The surface that the binder covers on gamma-glutamylaminecyclotransferase B from Cyprinoidei is formed by helices and neighbouring loops, and mixes charged, polar and hydrophobic side chains. The binder is a 63-residue minibinder of two helices joined by a loop.

Target sequence: MPLVFVYGTLKKGQPNYFRLIDSSNGQAEFITCARTVEPYPLVITGECNIPFLLNVPGSGQRVYGEIYSVDQKMLEFLDWFEECPDWYQRTLIQLEILKGNGETEVEEAFVYTKTKYEPDWLNKPTYDSYDSNGDHGLKYAYEEDMTRSTLDQKSADFSQNSEQEIKKNNSLQILTSTGDDHDVNFRGPLQ

Starting binder: QPMTYEEIAALLAELQRIREEIRQLKREKRQQGGNSPAIRAQIRALKKEFRRLLPQFVAAVDQ

Structure prediction before any mutation:
Amino acid sequence: MPLVFVYGTLKKGQPNYFRLIDSSNGQAEFITCARTVEPYPLVITGECNIPFLLNVPGSGQRVYGEIYSVDQKMLEFLDWFEECPDWYQRTLIQLEILKGNGETEVEEAFVYTKTKYEPDWLNKPTYDSYDSNGDHGLKYAYEEDMTRSTLDQKSADFSQNSEQEIKKNNSLQILTSTGDDHDVNFRGPLQ
Amino acid sequence: QPMTYEEIAALLAELQRIREEIRQLKREKRQQGGNSPAIRAQIRALKKEFRRLLPQFVAAVDQ
């Protein structure tokens, strides 16, 4: 069972944690808290205030997060949810784990990192831990992010399935999440 | 009535244009110190139109 390290909105108590505990997405078992062995820039940026772990080991800070053991179905869901490999890349990194006897241990786990990013992101403040409601004042814009993700994923589907997916059968799918006046429905990438 | 490939492509292009315009307006608002009622109204109207069009695009791709 692959191990996945989550550092952002998928962490317990953060806006997307519910996706890890939703059995329709697969199985995820919490293993432990951990922090990266190498420092990484964890930045909060973009229109939706998304936490990104930049794949620039040796810069930024050592990042706290959580390790989960996931089945193949959950791993496929996370790849889809994170828009891997186009938006995030799943990389293998080393994590430091505090054992019950006070000693530390190193474990490897997959993490969703940003390898392609705007150059000015390297000049943003870095963090050692993410909280959507933290003192940084950059609260995650859940609805707006889900709108962007929905458009990006469907535009990719359209590019792959052009003429053959436009069938004569007029199947209308009703896309409602609520009866409320929120900006848009979605599927979201994050960490 | 199913949408044609060209109609779906036009809808995608419009959604992408709206998103980029919102980005530009948000940058302009920041440069002006953040208090521009006209820019806020423009962003709100664009978000409303985006919210109307996105489900149509999703449904057309999924048909």
């Amino acid at each position: 069972m692959p191990l996945v390290f989550v550092y952002g909105t998928l962490k317990k108590g953060q806006p997307n944690y519910f996706r890890l505990i939703d059995s329709s997405n697969g199985q995820a078992e919490f293993i432990t808290c951990a922090r990266t062995v190498e420092p990484y820039p964890l930045v909060i940026t973009g229109e939706c205030n998304i936490p990104f772990l930049l794949n620039v080991p040796g810069s930024g800070q050592r990042v706290y997060g959580e390790i989960y053991s996931v089945d193949q179905k959950m791993l496929e869901f996370l790849d889809w949810f994170e828009e891997c490999p186009d938006w995030y890349q799943r990389t293998l990194i080393q994590l430091e784990i505090l054992k019950g006897n006070g000693e530390t241990e190193v474990e490897e786990a997959f993490v969703y990192t940003k390898t392609k990013y705007e150059p000015d992101w390297l000049n943003k403040p870095t963090y050692d831990s993410y909280d959507s409601n933290g003192d940084h004042g950059l609260k995650y814009a859940y609805e707006e992010d889900m709108t962007r993700s929905t458009l990006d994923q469907k535009s990719a589907d359209f590019s792959q399935n052009s003429e053959q997916e436009i069938k004569k059968n007029n199947s209308l799918q009703i896309l409602t999440s609520t009866g409320d006046d929120h900006d848009v429905n979605f599927r979201g990438p994050l960490q | 009535q199913p949408m044609t490939y060209e109609e779906i492509a036009a809808l995608l292009a419009e959604l992408q244009r709206i998103r980029e315009e919102i980005r530009q307006l948000k940058r302009e608002k920041r440069q002006q110190g953040g208090n521009s009622p006209a820019i806020r109204a423009q962003i709100r109207a664009l978000k409303k139109e985006f919210r109307r069009l996105l489900p149509q695009f999703v449904a057309a791709v999924d048909q």

All structures and effects described here are computed rather than measured, and real binding may differ. Each candidate adds swaps to the running best, initially the starting binder, and is compared with it. Swaps are carried forward only where stated.

The predicted effect on affinity of T to S at position 4 and V to L at position 61 is detrimental. Both swaps are conservative, one in a loop and one in helix 2. Neither this candidate nor the starting binder is placed reliably on the target, so contacts cannot explain the result.

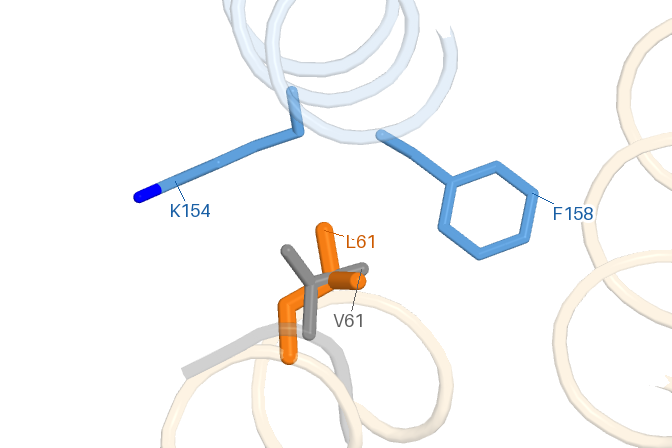
V to L at position 61 near target K154 and F158, with the old binder laid onto the new pose (old side chain gray, new orange, target residues blue). Throughout, dashed lines are the polar contacts of just the one model drawn; the text follows the consensus of the predictions, so the two can differ.

Modelled affinity following Q to L at position 16 and E to D at position 20 turns out higher. The binder now has a defined placement, in which L16 of helix 1 grazes target L151 and D20 makes no lasting contact. Leucine may suit that hydrophobic neighbour better than glutamine, although the two effects cannot be separated. Both swaps enter the running best.

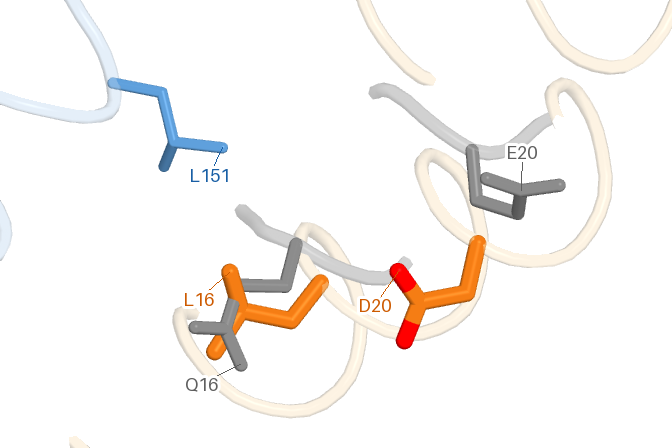
Q to L at position 16 and E to D at position 20, with target L151.

Swapping L to V at position 16 and D to N at position 62 makes predicted binding much weaker. In the running best, D62 forms a salt bridge with target K154, which neutral asparagine cannot do, and the shorter valine may fall short of target L151. Either could explain why the candidate has no reliable placement.

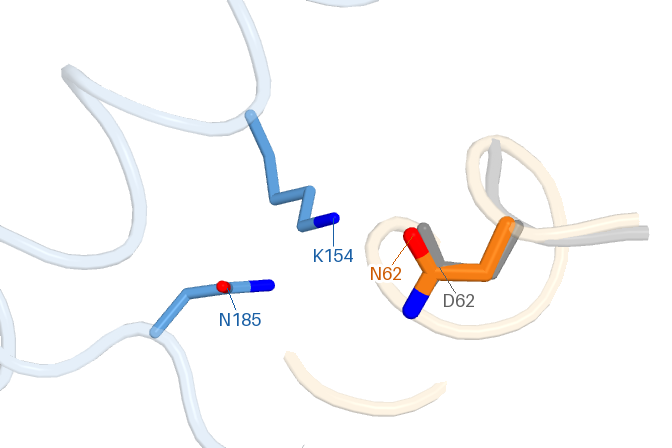
D to N at position 62, laid onto the earlier design's pose, with target K154 and N185.

The expectation is that I to R at position 22 and K to L at position 29 strengthen binding greatly. Neither old residue holds a steady contact, whereas R22 forms a salt bridge with target E144 and L29 rests against target F186. The binder also shifts: its K26 meets target F186, Y5 hydrogen-bonds to target S162, and the G33 backbone to target K73, while K47 loses its bridge to target E144. Charge pairing and hydrophobic contact plausibly both contribute, and both swaps are carried forward.

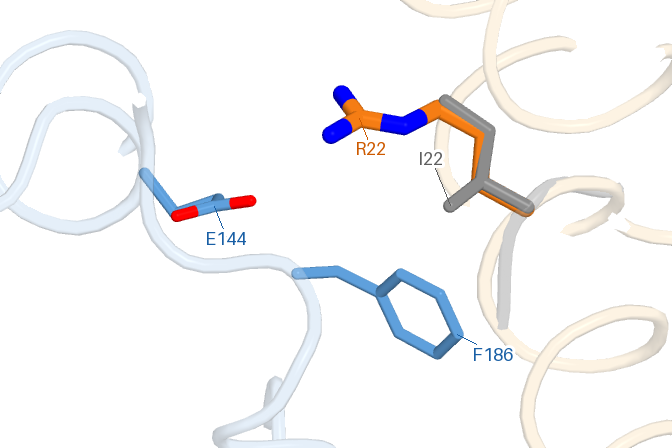
I to R at position 22 with target E144 and F186, the old binder laid onto the new pose.

The computed effect of R to W at position 23 and R to E at position 30 on affinity is detrimental. The arginines brush a target loop, R23 at G179 and D180 and R30 at D183, and their replacements make no steady contact. Positive charge may be useful beside these aspartates. Elsewhere, binder Y5 trades its hydrogen bond to target S162 for packing against target E165, R44 gains a hydrogen bond to the target C84 backbone, and K48 loses its salt bridge to target D86.

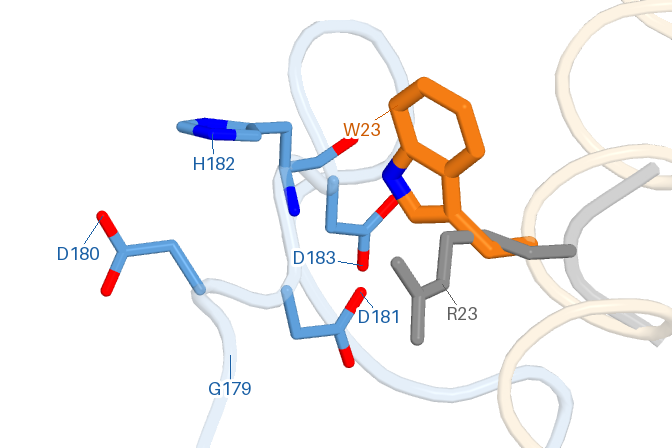
R to W at position 23, with target G179 through D183.

Predicted affinity following L to S at position 54 and V to Y at position 61 is far lower. Binder L54 normally lies against target T147, T150 and L151, and V61 against target D157 and F158, but this candidate cannot be placed with confidence. Serine probably gives up hydrophobic packing, and tyrosine may be too bulky.

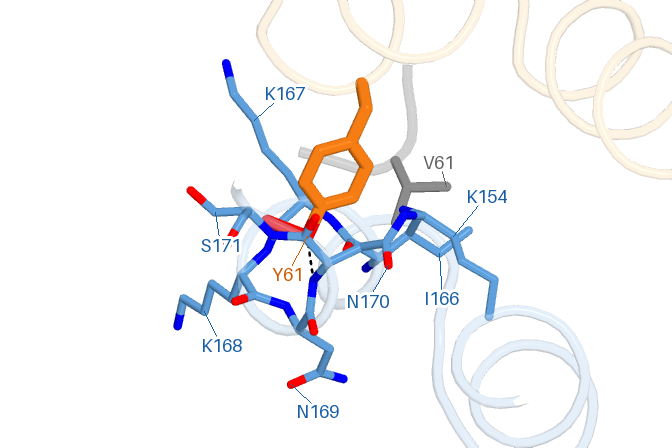
V to Y at position 61, with target K154 and I166 through S171.

Swapping R to Y at position 30 and V to L at position 61 makes modelled binding much weaker. The light contact of R30 with target D183 and the packing of V61 on target D157 and F158 are both at stake. With no dependable model of the new complex, the cause remains open.

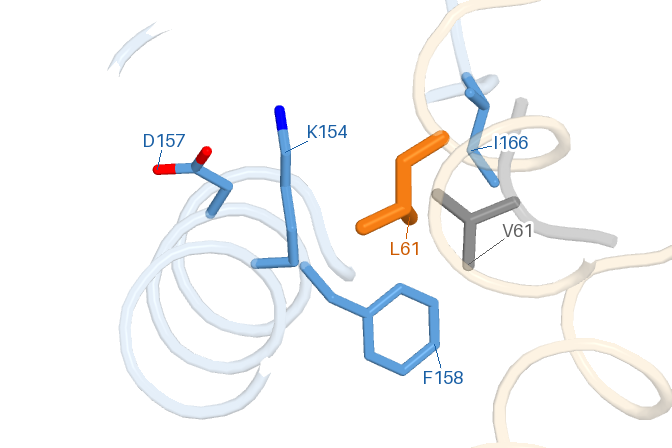
V to L at position 61, with target K154, D157, F158 and I166.

The prediction is that N to Y at position 35 and V to I at position 61 leave binding about unchanged. In the binder's loop, Y35 keeps the contact with target K73 and adds a hydrogen bond to target E76, while G33 loses its bond to target K73. I61 stays on target F158 and exchanges target D157 for K154. Gains and losses may cancel, and the swaps are not kept.

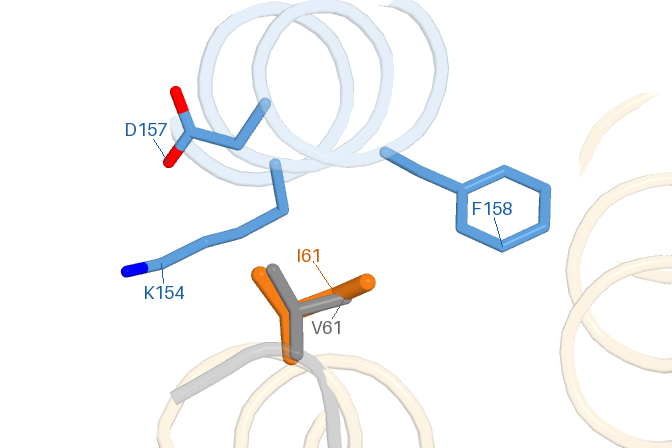
V to I at position 61, with target K154, D157 and F158.

The expected effect on affinity of L to F at position 16 and R to Q at position 51 is strongly detrimental. Glutamine cannot replace the salt bridges from R51 to target E83 and E143, and phenylalanine adds bulk where L16 only skims target L151 and S177. Either may be why the binder's placement becomes uncertain.

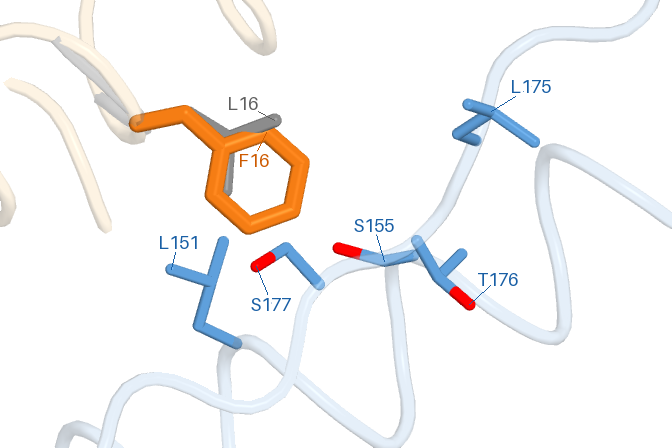
L to F at position 16, laid onto the earlier design's pose, with target L151, S155 and L175 through S177.

Computed affinity following A to V at position 9 and F to I at position 57 turns out far lower. A9 sits against target F158, and F57 spans target L151, K154 and S155. The candidate has no trustworthy pose, so it is only an inference that a beta-branched side chain fits one or both sites poorly.

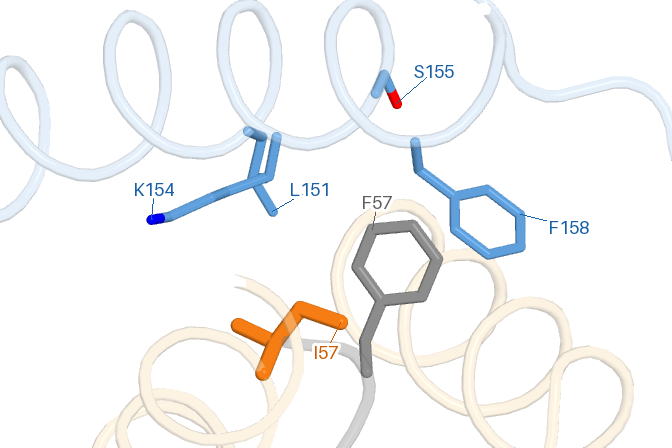
F to I at position 57, with target L151, K154, S155 and F158.

Swapping I to L at position 8 and R to H at position 19 makes predicted binding much weaker. L8 touches target F158 as I8 does. R19 hydrogen-bonds to target S177 and lies against target G179, whereas H19 bonds to and packs against target R148. The binder shifts, with F57 gaining and V61 losing target F158, and Y5 losing its bond to target S162. Losing arginine's reach to the target loop is a plausible cause, though L8 may contribute.

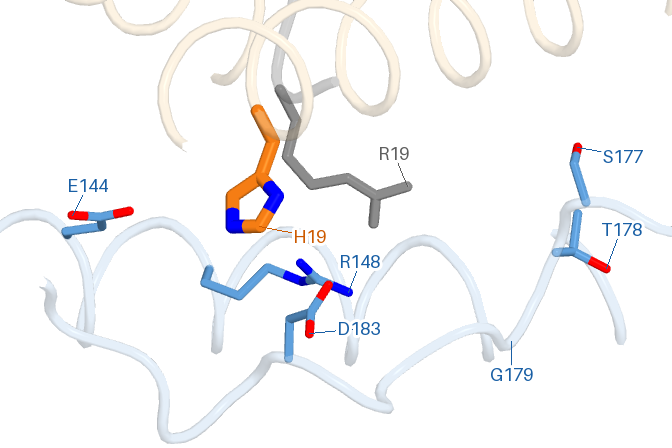
R to H at position 19, with target E144, R148, S177 through G179, and D183.

Together, R to M at position 44 and L to R at position 54 are expected to weaken binding greatly. In the running best R44 leans on target E83 and L54 on target T147, T150 and L151, while the candidate finds no settled position. As with serine earlier, a polar residue at 54 may suit that patch poorly, but neither swap is tested alone.

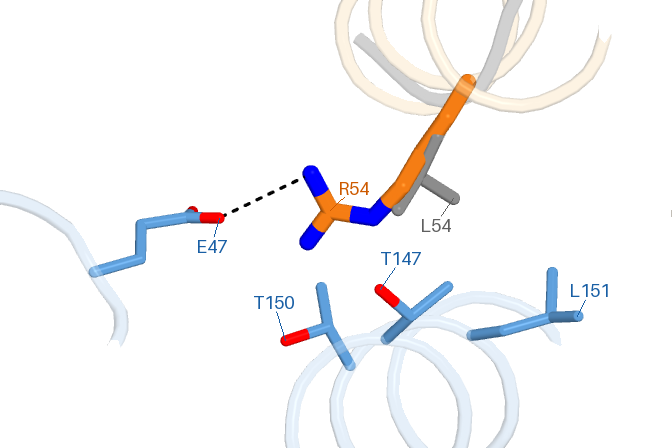
L to R at position 54, with target E47, T147, T150 and L151.

The modelled effect on affinity of R to E at position 44 and K to I at position 48 is strongly detrimental. The contact of R44 with target E83 and the bridge from K48 to target D86 disappear, suggesting that this acidic loop prefers positive partners. The binder moves, pairing R23 with target E47 and losing the K26 contact with target F186 and the hydrogen bonds to target S162 and K73.

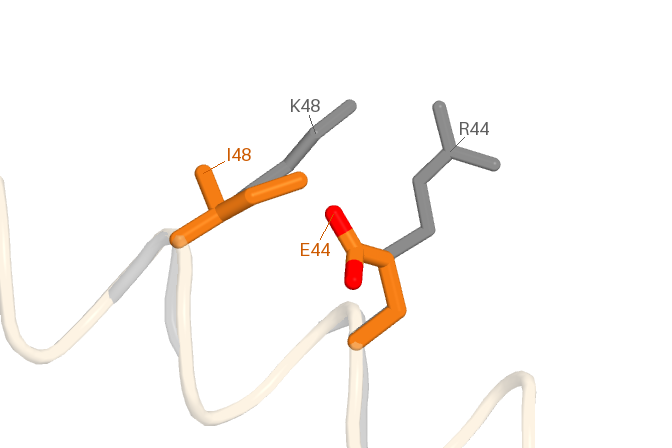
R to E at position 44 and K to I at position 48, the old binder laid onto the new pose, with no target residue close enough to draw.

Predicted affinity following L to F at position 16 and R to M at position 51 is far lower. F16 packs against target L151 and S155, a fuller contact than leucine's, and M51 meets target T147 instead of bridging to target E83 and E143. The shifted binder loses K26's contact with target F186 and those of G33 and N35 with target K73. The new packing apparently does not compensate, though F16 accompanies both swaps at 51 and could itself be responsible.

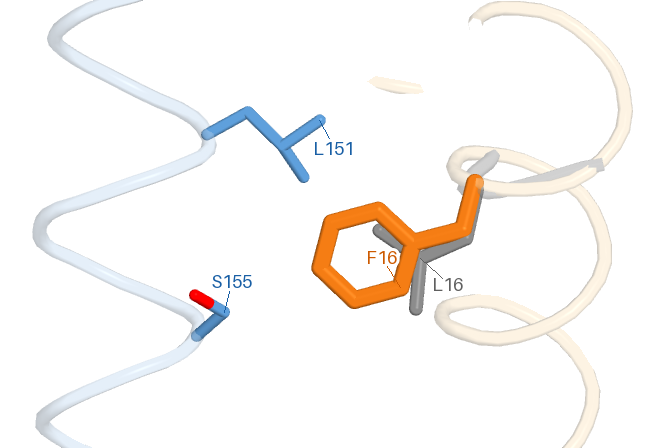
L to F at position 16 with target L151 and S155, the old binder laid onto the new pose.

Swapping A to F at position 9 and V to L at position 61 makes computed binding weaker. F9 keeps target F158 and adds target L172, while L61 keeps target F158 and trades target D157 for K154. These contacts do not explain the decline, although every candidate containing L61 fares worse.

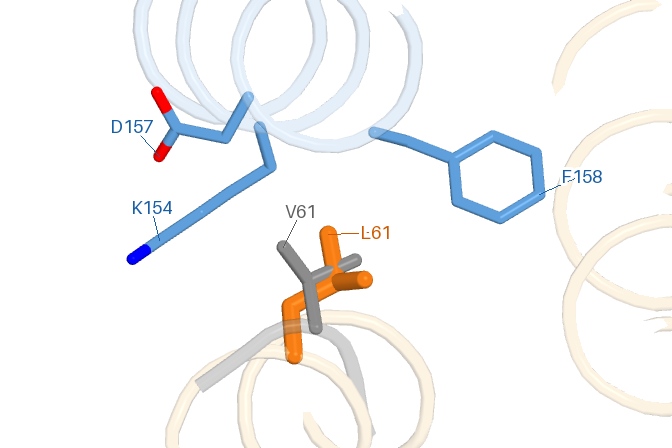
V to L at position 61, with target K154, D157 and F158.

The best design overall is the fourth candidate, which carries L16, D20, R22 and L29. It has a confidently modelled interface and is predicted to bind far better than the start.

Final binder: QPMTYEEIAALLAELLRIRDERRQLKRELRQQGGNSPAIRAQIRALKKEFRRLLPQFVAAVDQ

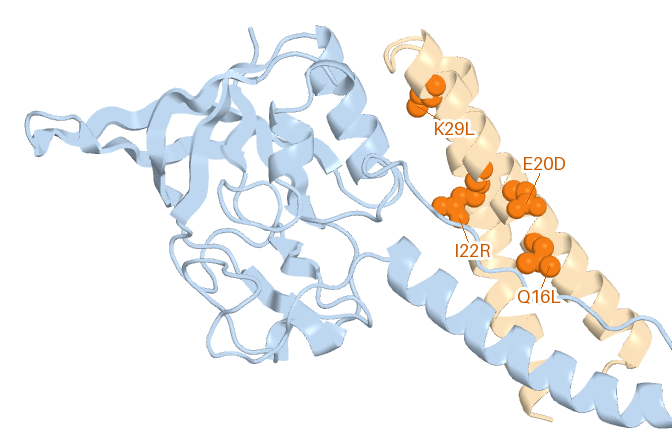
The whole final complex, target in pale blue and binder in pale orange, with side chains that differ from the start as orange spheres.

The predictions favor a binder that covers target T147, L151 and F158 with hydrophobic side chains: Y5, I8, A9, L12 and L15 from helix 1, and F50, L54, F57 and V61 from helix 2, with L16 at the edge. Binder L29 and I43 cover target F186, and R40 and I43 lie against target W80. The target's acidic residues call for positive partners, with binder R22 facing E144, R44 beside E83, K47 and R51 bridging E83 and E143, and K48 pairing with D86. Binder D62 pairs with target K154, and R19 reaches target S177.

Because all swaps come in pairs, the cautions are tentative. The predictions disfavor removing charge at binder positions 19, 23, 30, 44, 48, 51 or 62, making 54 polar, enlarging A9, replacing L16 or F57, and placing leucine or tyrosine at 61, where isoleucine appears tolerated.